User: How can a binder cover a helical surface where leucines, valines and tryptophans lie among charged side chains, without leaving those charges poorly matched? My target is a DUF2508 family protein from Bacillaceae, and I have a 94-residue minibinder.

Target: MKVEEVNMKMSTEDKLHVLQELREDIGEAAFRRAVAAVETKHILELMYYKGKRIERTELCNRVNLTLWGFGCEPMSYSWFRAWL

Starting binder: MNREEFERLKRAFDRLDARAQRVLERLREEFEREPSPETRRIIIRLEFLRDFLSAIFRQLEAALENDPEKYREAAEALEQLSEQLRERVEEYEQ

This is the structural model for those sequences.
Amino acid sequence: MKVEEVNMKMSTEDKLHVLQELREDIGEAAFRRAVAAVETKHILELMYYKGKRIERTELCNRVNLTLWGFGCEPMSYSWFRAWL
Amino acid sequence: MNREEFERLKRAFDRLDARAQRVLERLREEFEREPSPETRRIIIRLEFLRDFLSAIFRQLEAALENDPEKYREAAEALEQLSEQLRERVEEYEQ
């Protein structure tokens, strides 16, 4: 998790509320894909900053854990190939 | 083939994103003067939409040459997200 995201004055409740509204507005499929894409992008940027590579299995596990936290279906393992 | 479409979509998004940035600057100034939950939620929504769209464009680019099914799926999500961003930007450009 990025430190700058912790330095926000906004409550976690407001963020979750907005995300639920977006999920209703754009639909489950688009929401799931958007969350997966943002989380994947974030992880890859962090790895690049650290000068490290990440295995597709580990990327998949981490992103799908986030999706599980939102109650979303996991992305297929092959989905992550397009990123790597 | 899809590269021409991708480039057109990216230019349109970049223009919309620039508009969104200006709206965000105004809303942040308004929030500083008169904090309210409503203004805060609008700011959060715009920030999420910009992040989602940026990430989807990276997915589109990554799938562009090698995975047309994944490209089309991402393009569908892009359409939904772009509509939501455009609607909010137009609402608050007044």
């Amino acid at each position: 998790m990025k430190v700058e995201e912790v330095n926000m004055k906004m409550s976690t409740e407001d963020k979750l509320h907005v995300l639920q509204e977006l999920r209703e507005d754009i639909g489950e499929a688009a929401f799931r894909r958007a969350v997966a894409a943002v989380e994947t992008k974030h992880i890859l940027e962090l790895m690049y900053y650290k000068g490290k590579r990440i295995e597709r299995t580990e990327l998949c596990n981490r992103v799908n854990l986030t999706l599980w936290g939102f109650g979303c279906e996991p992305m297929s393992y092959s989905w992550f190939r397009a990123w790597l | 083939m899809n590269r021409e479409e991708f480039e057109r979509l990216k230019r349109a998004f970049d223009r919309l994103d620039a508009r969104a940035q200006r709206v965000l600057e105004r809303l942040r100034e308004e929030f500083e003067r008169e904090p309210s939950p409503e203004t805060r939620r609008i700011i959060i929504r715009l920030e999420f939409l910009r992040d989602f769209l940026s990430a989807i464009f990276r997915q589109l680019e990554a799938a562009l040459e090698n995975d047309p099914e994944k490209y089309r799926e991402a393009a569908e999500a892009l359409e939904q997200l772009s509509e939501q961003l455009r609607e909010r930007v137009e609402e608050y450009e007044q």

Expert: Burying nonpolar surface is generally favorable, while taking water away from a charge is costly unless a partner replaces it. This binder meets the site with helices 2 and 3. The structures are models, so every effect on binding is a prediction too, with no measurement behind it. Each step is compared with the template, meaning the best design so far.

User: What does the substitution L49V do in binder helix 2?

Expert: Predicted affinity falls sharply. Leu49 rests against target Leu22, whereas the variant cannot be placed reliably. Valine is shorter and less suited to a helix, and either could matter.

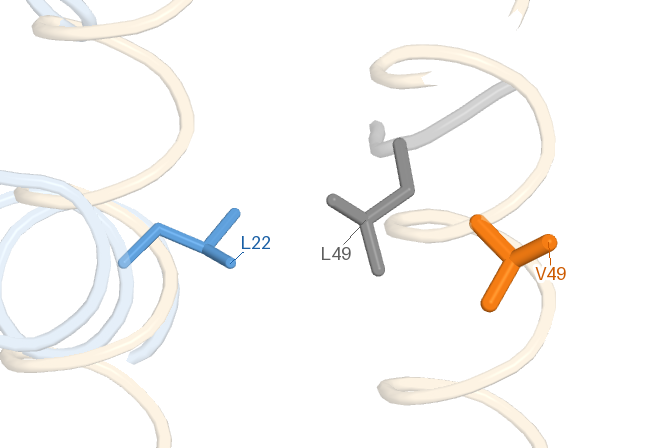
L49V is overlaid on the template's pose near target Leu22, with the old side chain gray, the new one orange and target residues blue. Only one of the repeated predictions is pictured each time, with dashes for its possible hydrogen bonds; the description keeps to bonds found in a majority of the models.

User: And R58V, farther along that helix?

Expert: It is expected to enhance affinity. Arg58 contacts target Lys41 and Trp83 and forms a salt bridge with target Glu45. Valine gives up the bridge but keeps both other contacts, perhaps benefiting from having no positive charge beside the lysine. R58V joins the template.

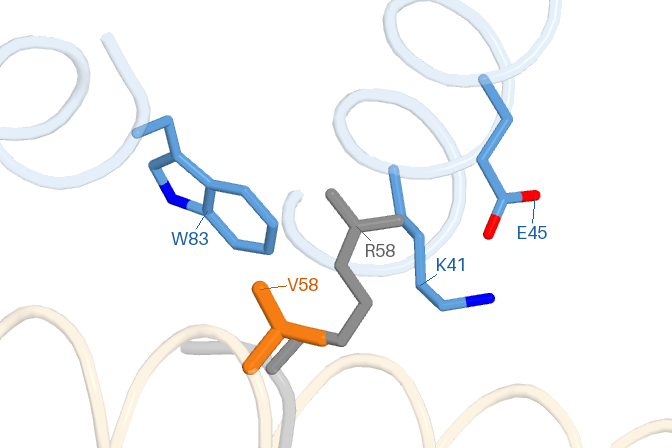
R58V is shown with target Lys41, Glu45 and Trp83.

User: What about R45H, also in helix 2?

Expert: It is predicted to impair binding severely. Arg45 lies along target Val18 and Leu22 and pairs with target Asp25. The variant has no dependable bound arrangement, plausibly because histidine is shorter and mostly neutral.

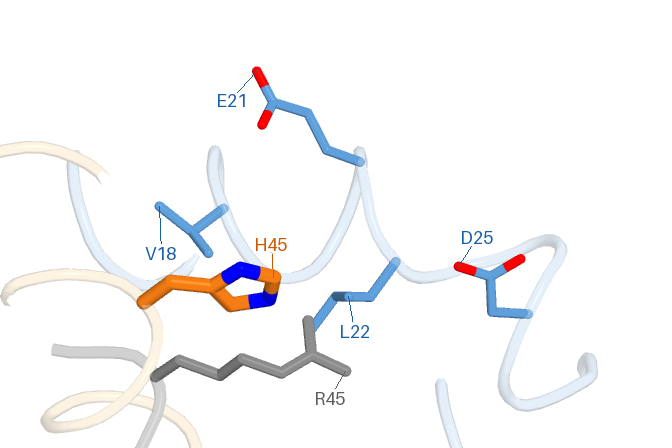
R45H appears beside target Val18, Glu21, Leu22 and Asp25.

User: How does V58T/Q59G fare?

Expert: It underperforms badly in silico. Binder Val58 meets target Lys41 and Trp83, and its neighbor Gln59 meets target Arg33, Trp79 and Trp83. The variant's placement is uncertain. Glycine removes a side chain and can loosen a helix, while threonine adds polarity, but this step cannot separate their effects.

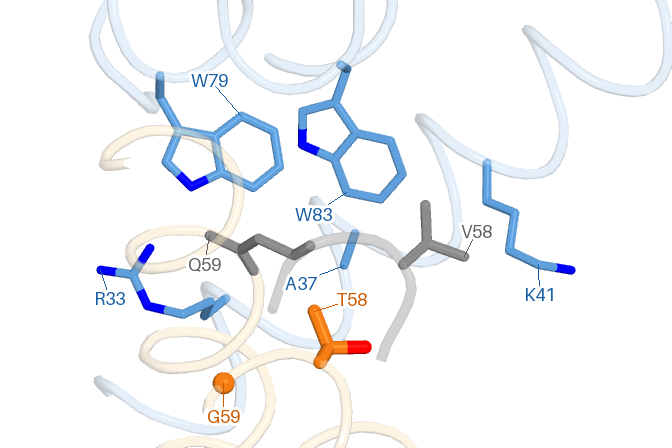
V58T/Q59G is overlaid on the template's pose with target Arg33, Ala37, Lys41, Trp79 and Trp83.

User: What happens with D51E/A77D?

Expert: Predicted affinity rises. In helix 2, Asp51 only grazes target Val38, while the longer Glu51 settles against it. In helix 3, Asp77 keeps alanine's contact with target Ala30 and adds a salt bridge to target Arg33. Binder Gln80 also gains a hydrogen bond to the backbone of target Ile26, although binder Ile56 and Gln84 lose touch with target Arg33 and Asp25, respectively. Better reach and charge pairing may both contribute, and both substitutions enter the template.

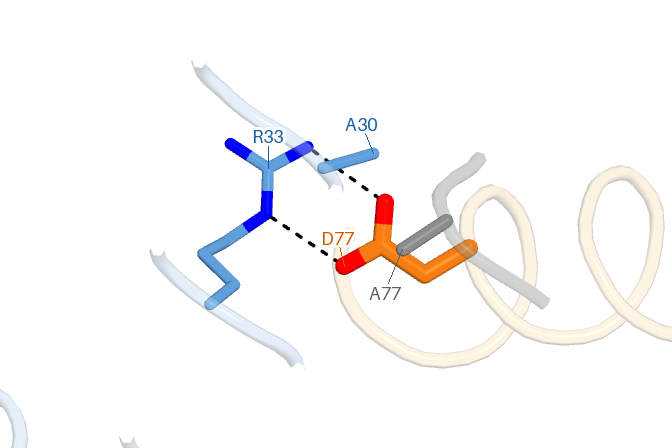
A77D is shown with target Ala30 and Arg33.

User: What does R45H do on this template?

Expert: Predicted affinity is again much lower. His45 still touches target Val18 but loses arginine's contact with target Leu22 and its bridge to Asp25. Binder Arg88 pairs with that aspartate instead, and binder Phe52 reaches target Phe31, apparently without making up the loss.

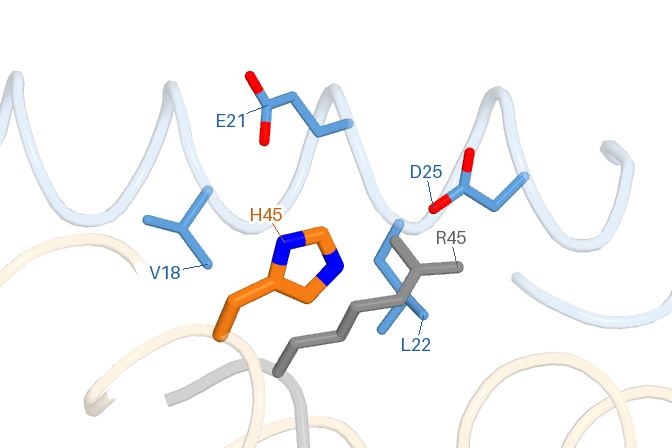
R45H is drawn among target Val18, Glu21, Leu22 and Asp25.

User: And Q59E?

Expert: It is expected to reduce affinity. Glu59 contacts target Trp79 and Trp83 just as glutamine does, so the cost may come from placing a charge against those rings. Elsewhere, binder Gln84 loses target Ile26, while gains include a bridge from binder Arg45 to target Glu21.

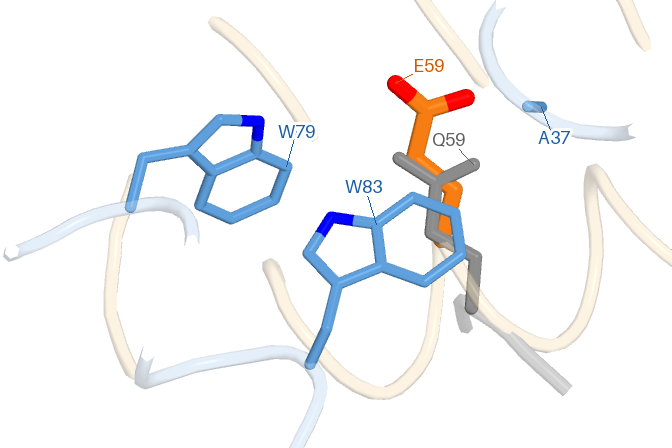
Q59E appears with target Ala37, Trp79 and Trp83.

User: How about I44Q, early in helix 2?

Expert: Predicted affinity falls steeply. Ile44 fits against target Asp14, Lys15 and Val18, whereas glutamine leaves them for target Met10. Binder Arg40 likewise shifts its packing from target Asp14 to Met10. A branched hydrocarbon probably suits the valine and the carbon portions of its charged neighbors better than an amide does.

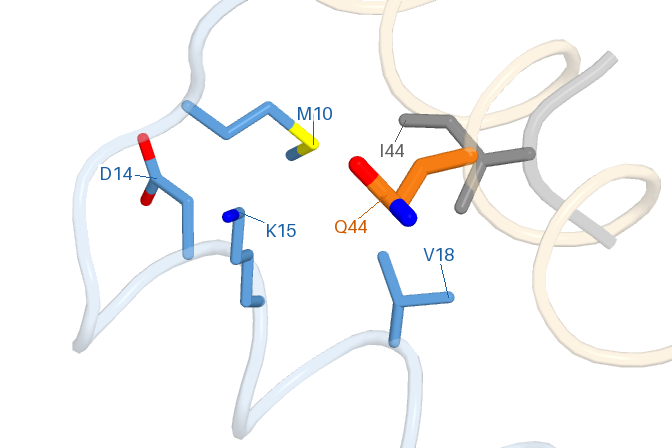
I44Q is shown with target Met10, Asp14, Lys15 and Val18.

User: What does Q59V give?

Expert: A much lower predicted affinity. Gln59 lies against target Trp79 and Trp83, but with valine no convincing complex emerges. Being nonpolar seems insufficient here, and a short, branched side chain may lack the necessary reach.

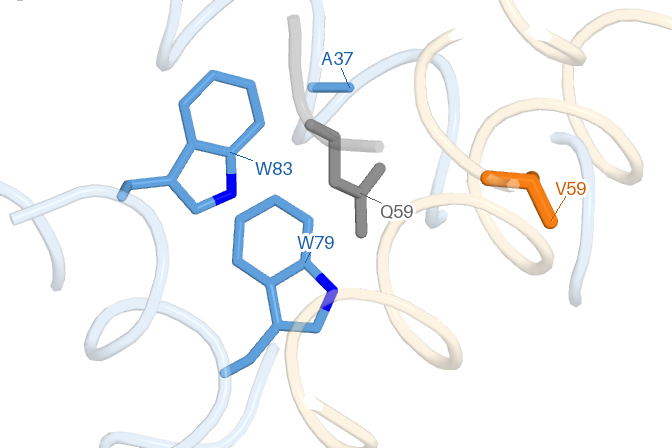
Q59V is superimposed on the template's pose near target Ala37, Trp79 and Trp83.

User: And M1G/R28K, at the N-terminus and in helix 1?

Expert: The pair is predicted to impair binding greatly. Neither original residue has a steady contact with the target, yet the variant cannot be positioned with confidence. The contacts do not explain this result.

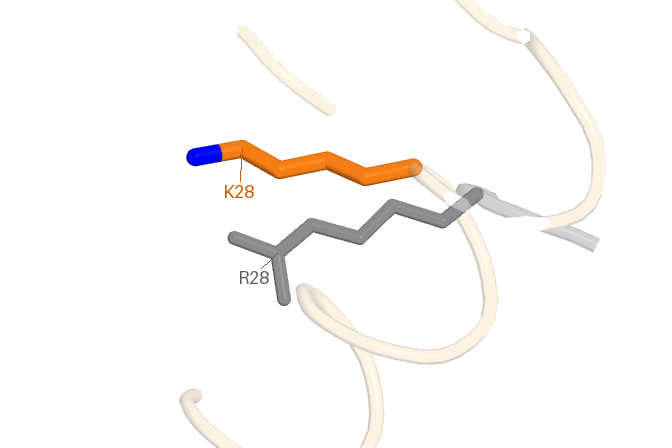
R28K is overlaid on the template's pose, with no target residue near enough to draw.

User: What about Q59E/R88I?

Expert: It underperforms the template in silico. Glu59 stays against target Trp79 and Trp83, and position 88 in helix 3 makes no lasting target contact before or after. As with Q59E alone, binder Ala62 gains target Trp79 and binder Gln84 loses target Ile26. The similar outcome suggests that R88I does little to offset the glutamate.

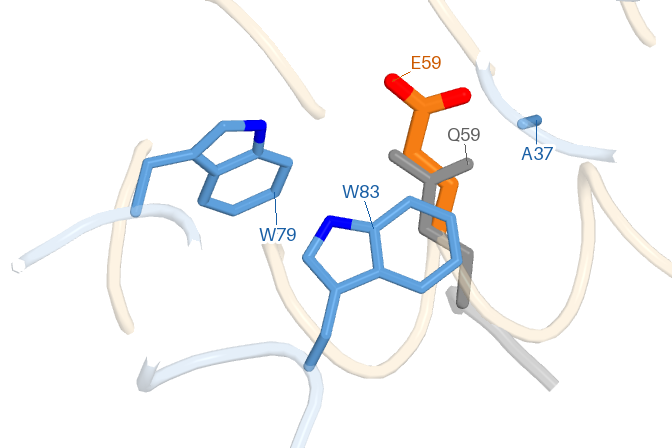
Q59E is drawn beside target Ala37, Trp79 and Trp83.

User: How does N66T/E73K compare?

Expert: Predicted affinity is far lower. Glu73 in helix 3 forms a salt bridge with target Arg33, and lysine puts a positive charge beside that arginine instead. Binder Val58 and Gln59 also lose target Trp83 and Trp79, respectively. Loop position 66 has no steady target contact either way, so repulsion is the likelier cause, though it is not isolated.

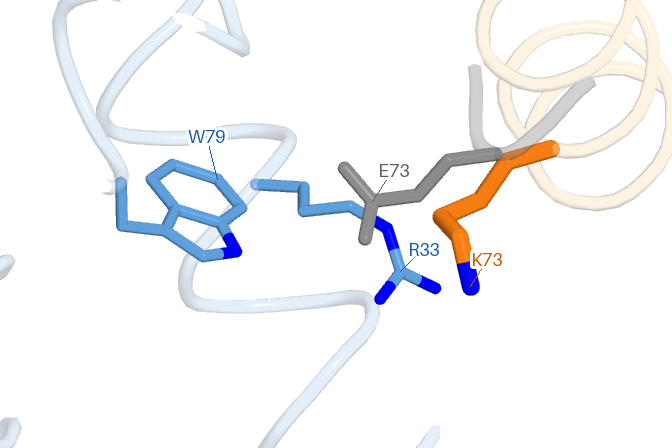
E73K appears with target Arg33 and Trp79.

User: And R28K/F31Y, both in helix 1?

Expert: Predicted affinity is essentially unchanged, so the template stays. Neither original residue engages the target steadily, nor does Lys28, and Tyr31 merely brushes target Asn7. R28K is tolerated here, which casts suspicion on M1G in the earlier pair without proving it responsible.

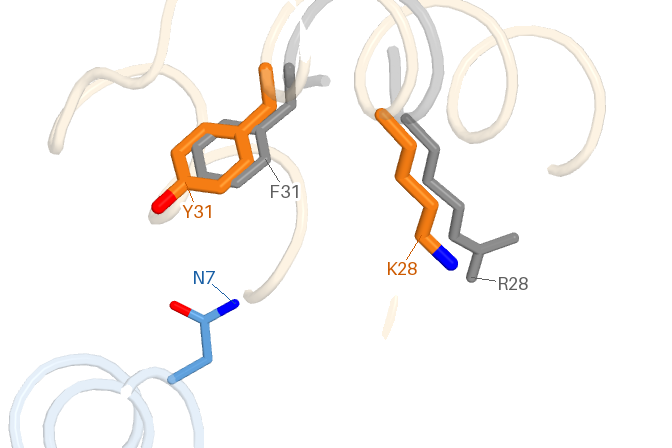
R28K/F31Y is shown with target Asn7.

User: What happens with R45A/A63E?

Expert: It is expected to reduce affinity substantially. Alanine cannot reproduce Arg45's reach across target Val18 and Leu22 or its bridge to Asp25. Ala63, late in helix 2, only skims target Ala82. With no reliable model of the complex, glutamate's share of the loss is unknown.

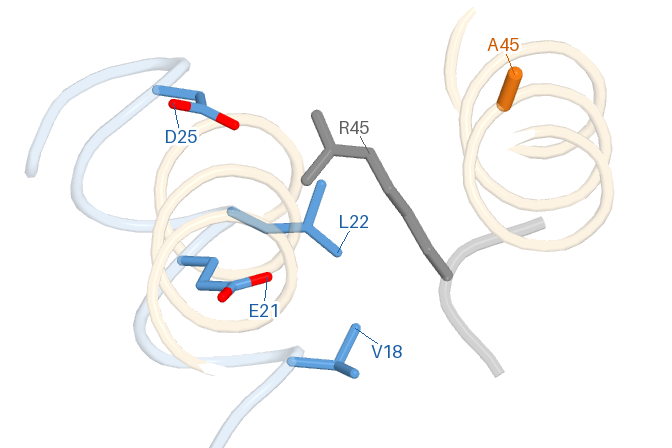
R45A is overlaid on the template's pose with target Val18, Glu21, Leu22 and Asp25.

User: What about F48M in helix 2?

Expert: Predicted affinity falls. Phe48 spans target Lys15, Val18, Leu19 and Leu22, and methionine keeps all but Leu22. A broad, rigid ring probably covers this nonpolar patch better than a flexible chain.

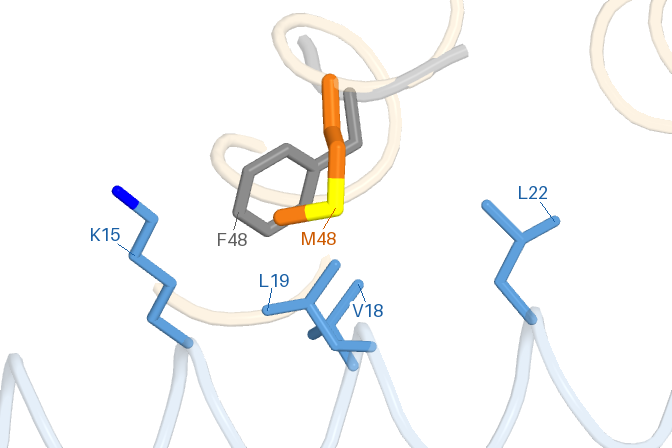
F48M appears among target Lys15, Val18, Leu19 and Leu22.

User: And S54Q/A63M, in the same helix?

Expert: This pair underperforms by a wide margin in silico. Gln54 loses serine's faint contact with target Lys41, and Met63, like alanine, hardly reaches target Ala82. The binder shifts, separating its Lys70 from target Trp79 and its Glu73 from target Arg33. Added bulk at either position may disturb how it sits.

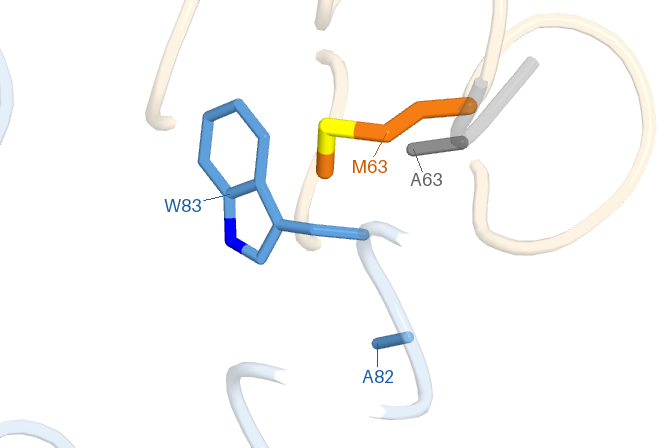
A63M is shown with target Ala82 and Trp83.

User: What does R45E/A63Y do?

Expert: Predicted affinity drops heavily, and the bound arrangement is unresolved. Glutamate replaces Arg45's attraction to target Asp25 with likely repulsion, while tyrosine adds bulk near target Ala82. Either could contribute.

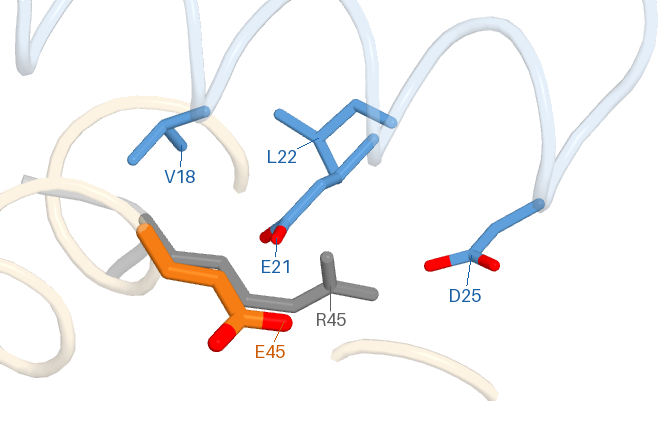
R45E is superimposed on the template's pose beside target Val18, Glu21, Leu22 and Asp25.

User: How about V58M/Q59N?

Expert: It is predicted to impair binding. Met58 keeps valine's contact with target Lys41 but loses Trp83, while the shorter Asn59 keeps target Trp83 but loses Trp79. Thinner coverage of the tryptophans is a plausible cause.

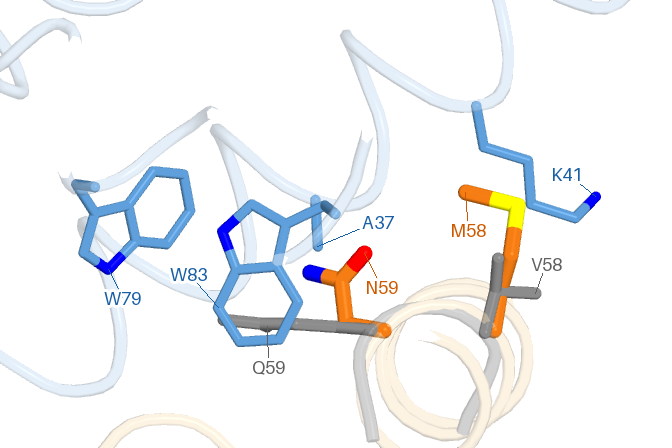
V58M/Q59N is drawn with target Ala37, Lys41, Trp79 and Trp83.

User: And Q59I/D77V?

Expert: Predicted affinity is far lower, with no trustworthy placement for the variant. Valine cannot form Asp77's bridge to target Arg33, and isoleucine may fit target Trp79 and Trp83 less well than glutamine. Their separate costs are unknown.

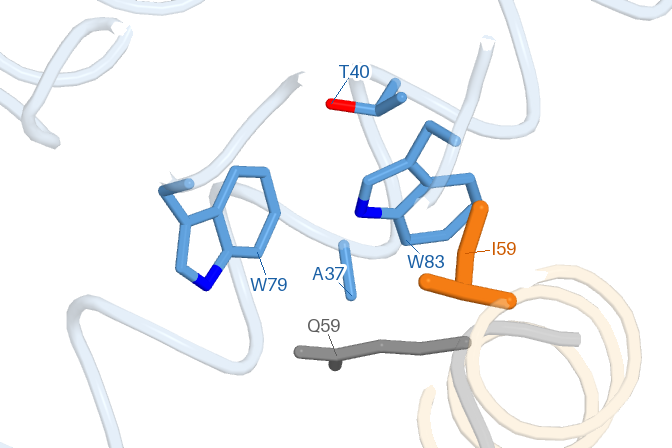
Q59I is overlaid on the template's pose near target Ala37, Thr40, Trp79 and Trp83.

User: Which design comes out best overall?

Expert: The template carrying D51E/R58V/A77D. Its predicted affinity is much higher than the starting binder's, and its interface is modeled with confidence.

Final binder: MNREEFERLKRAFDRLDARAQRVLERLREEFEREPSPETRRIIIRLEFLREFLSAIFVQLEAALENDPEKYREAAEDLEQLSEQLRERVEEYEQ

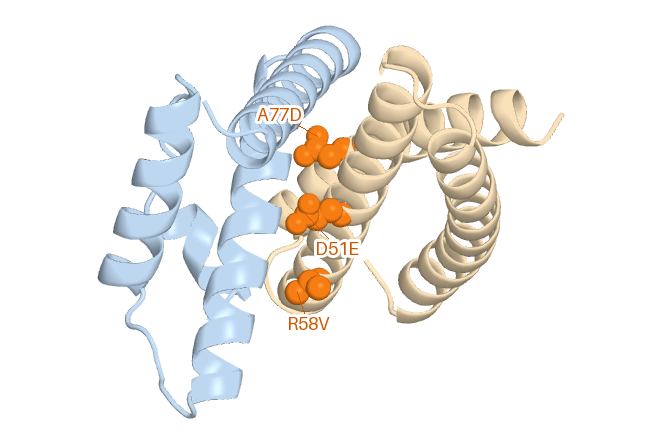
The whole final complex shows the target in pale blue and the binder in pale orange, with the D51E/R58V/A77D side chains as orange spheres.

User: So what does this target want from a binder?

Expert: The predictions favor a nonpolar stripe on helix 2, bordered by matched charges. Binder Ile44, Phe48 and Leu49 cover the target patch around Val18 and Leu22, where a polar, more flexible or shorter replacement, respectively, fares worse. Binder Glu51, Phe52 and Ala55 continue the interface around target Val38. Near the target's tryptophans, the models prefer compact valine at binder position 58 and long, neutral glutamine at 59.

For charge pairing, they favor binder Arg45 opposite target Asp25, and binder Glu73 and Asp77 around target Arg33, with binder Gln80 hydrogen bonding to the backbone of target Ile26. They argue against replacing Arg45 and against a negative, shortened or beta-branched residue at 59. On the less certain evidence of paired substitutions, they also discourage a positive charge at binder position 73 and extra bulk at 54 and 63.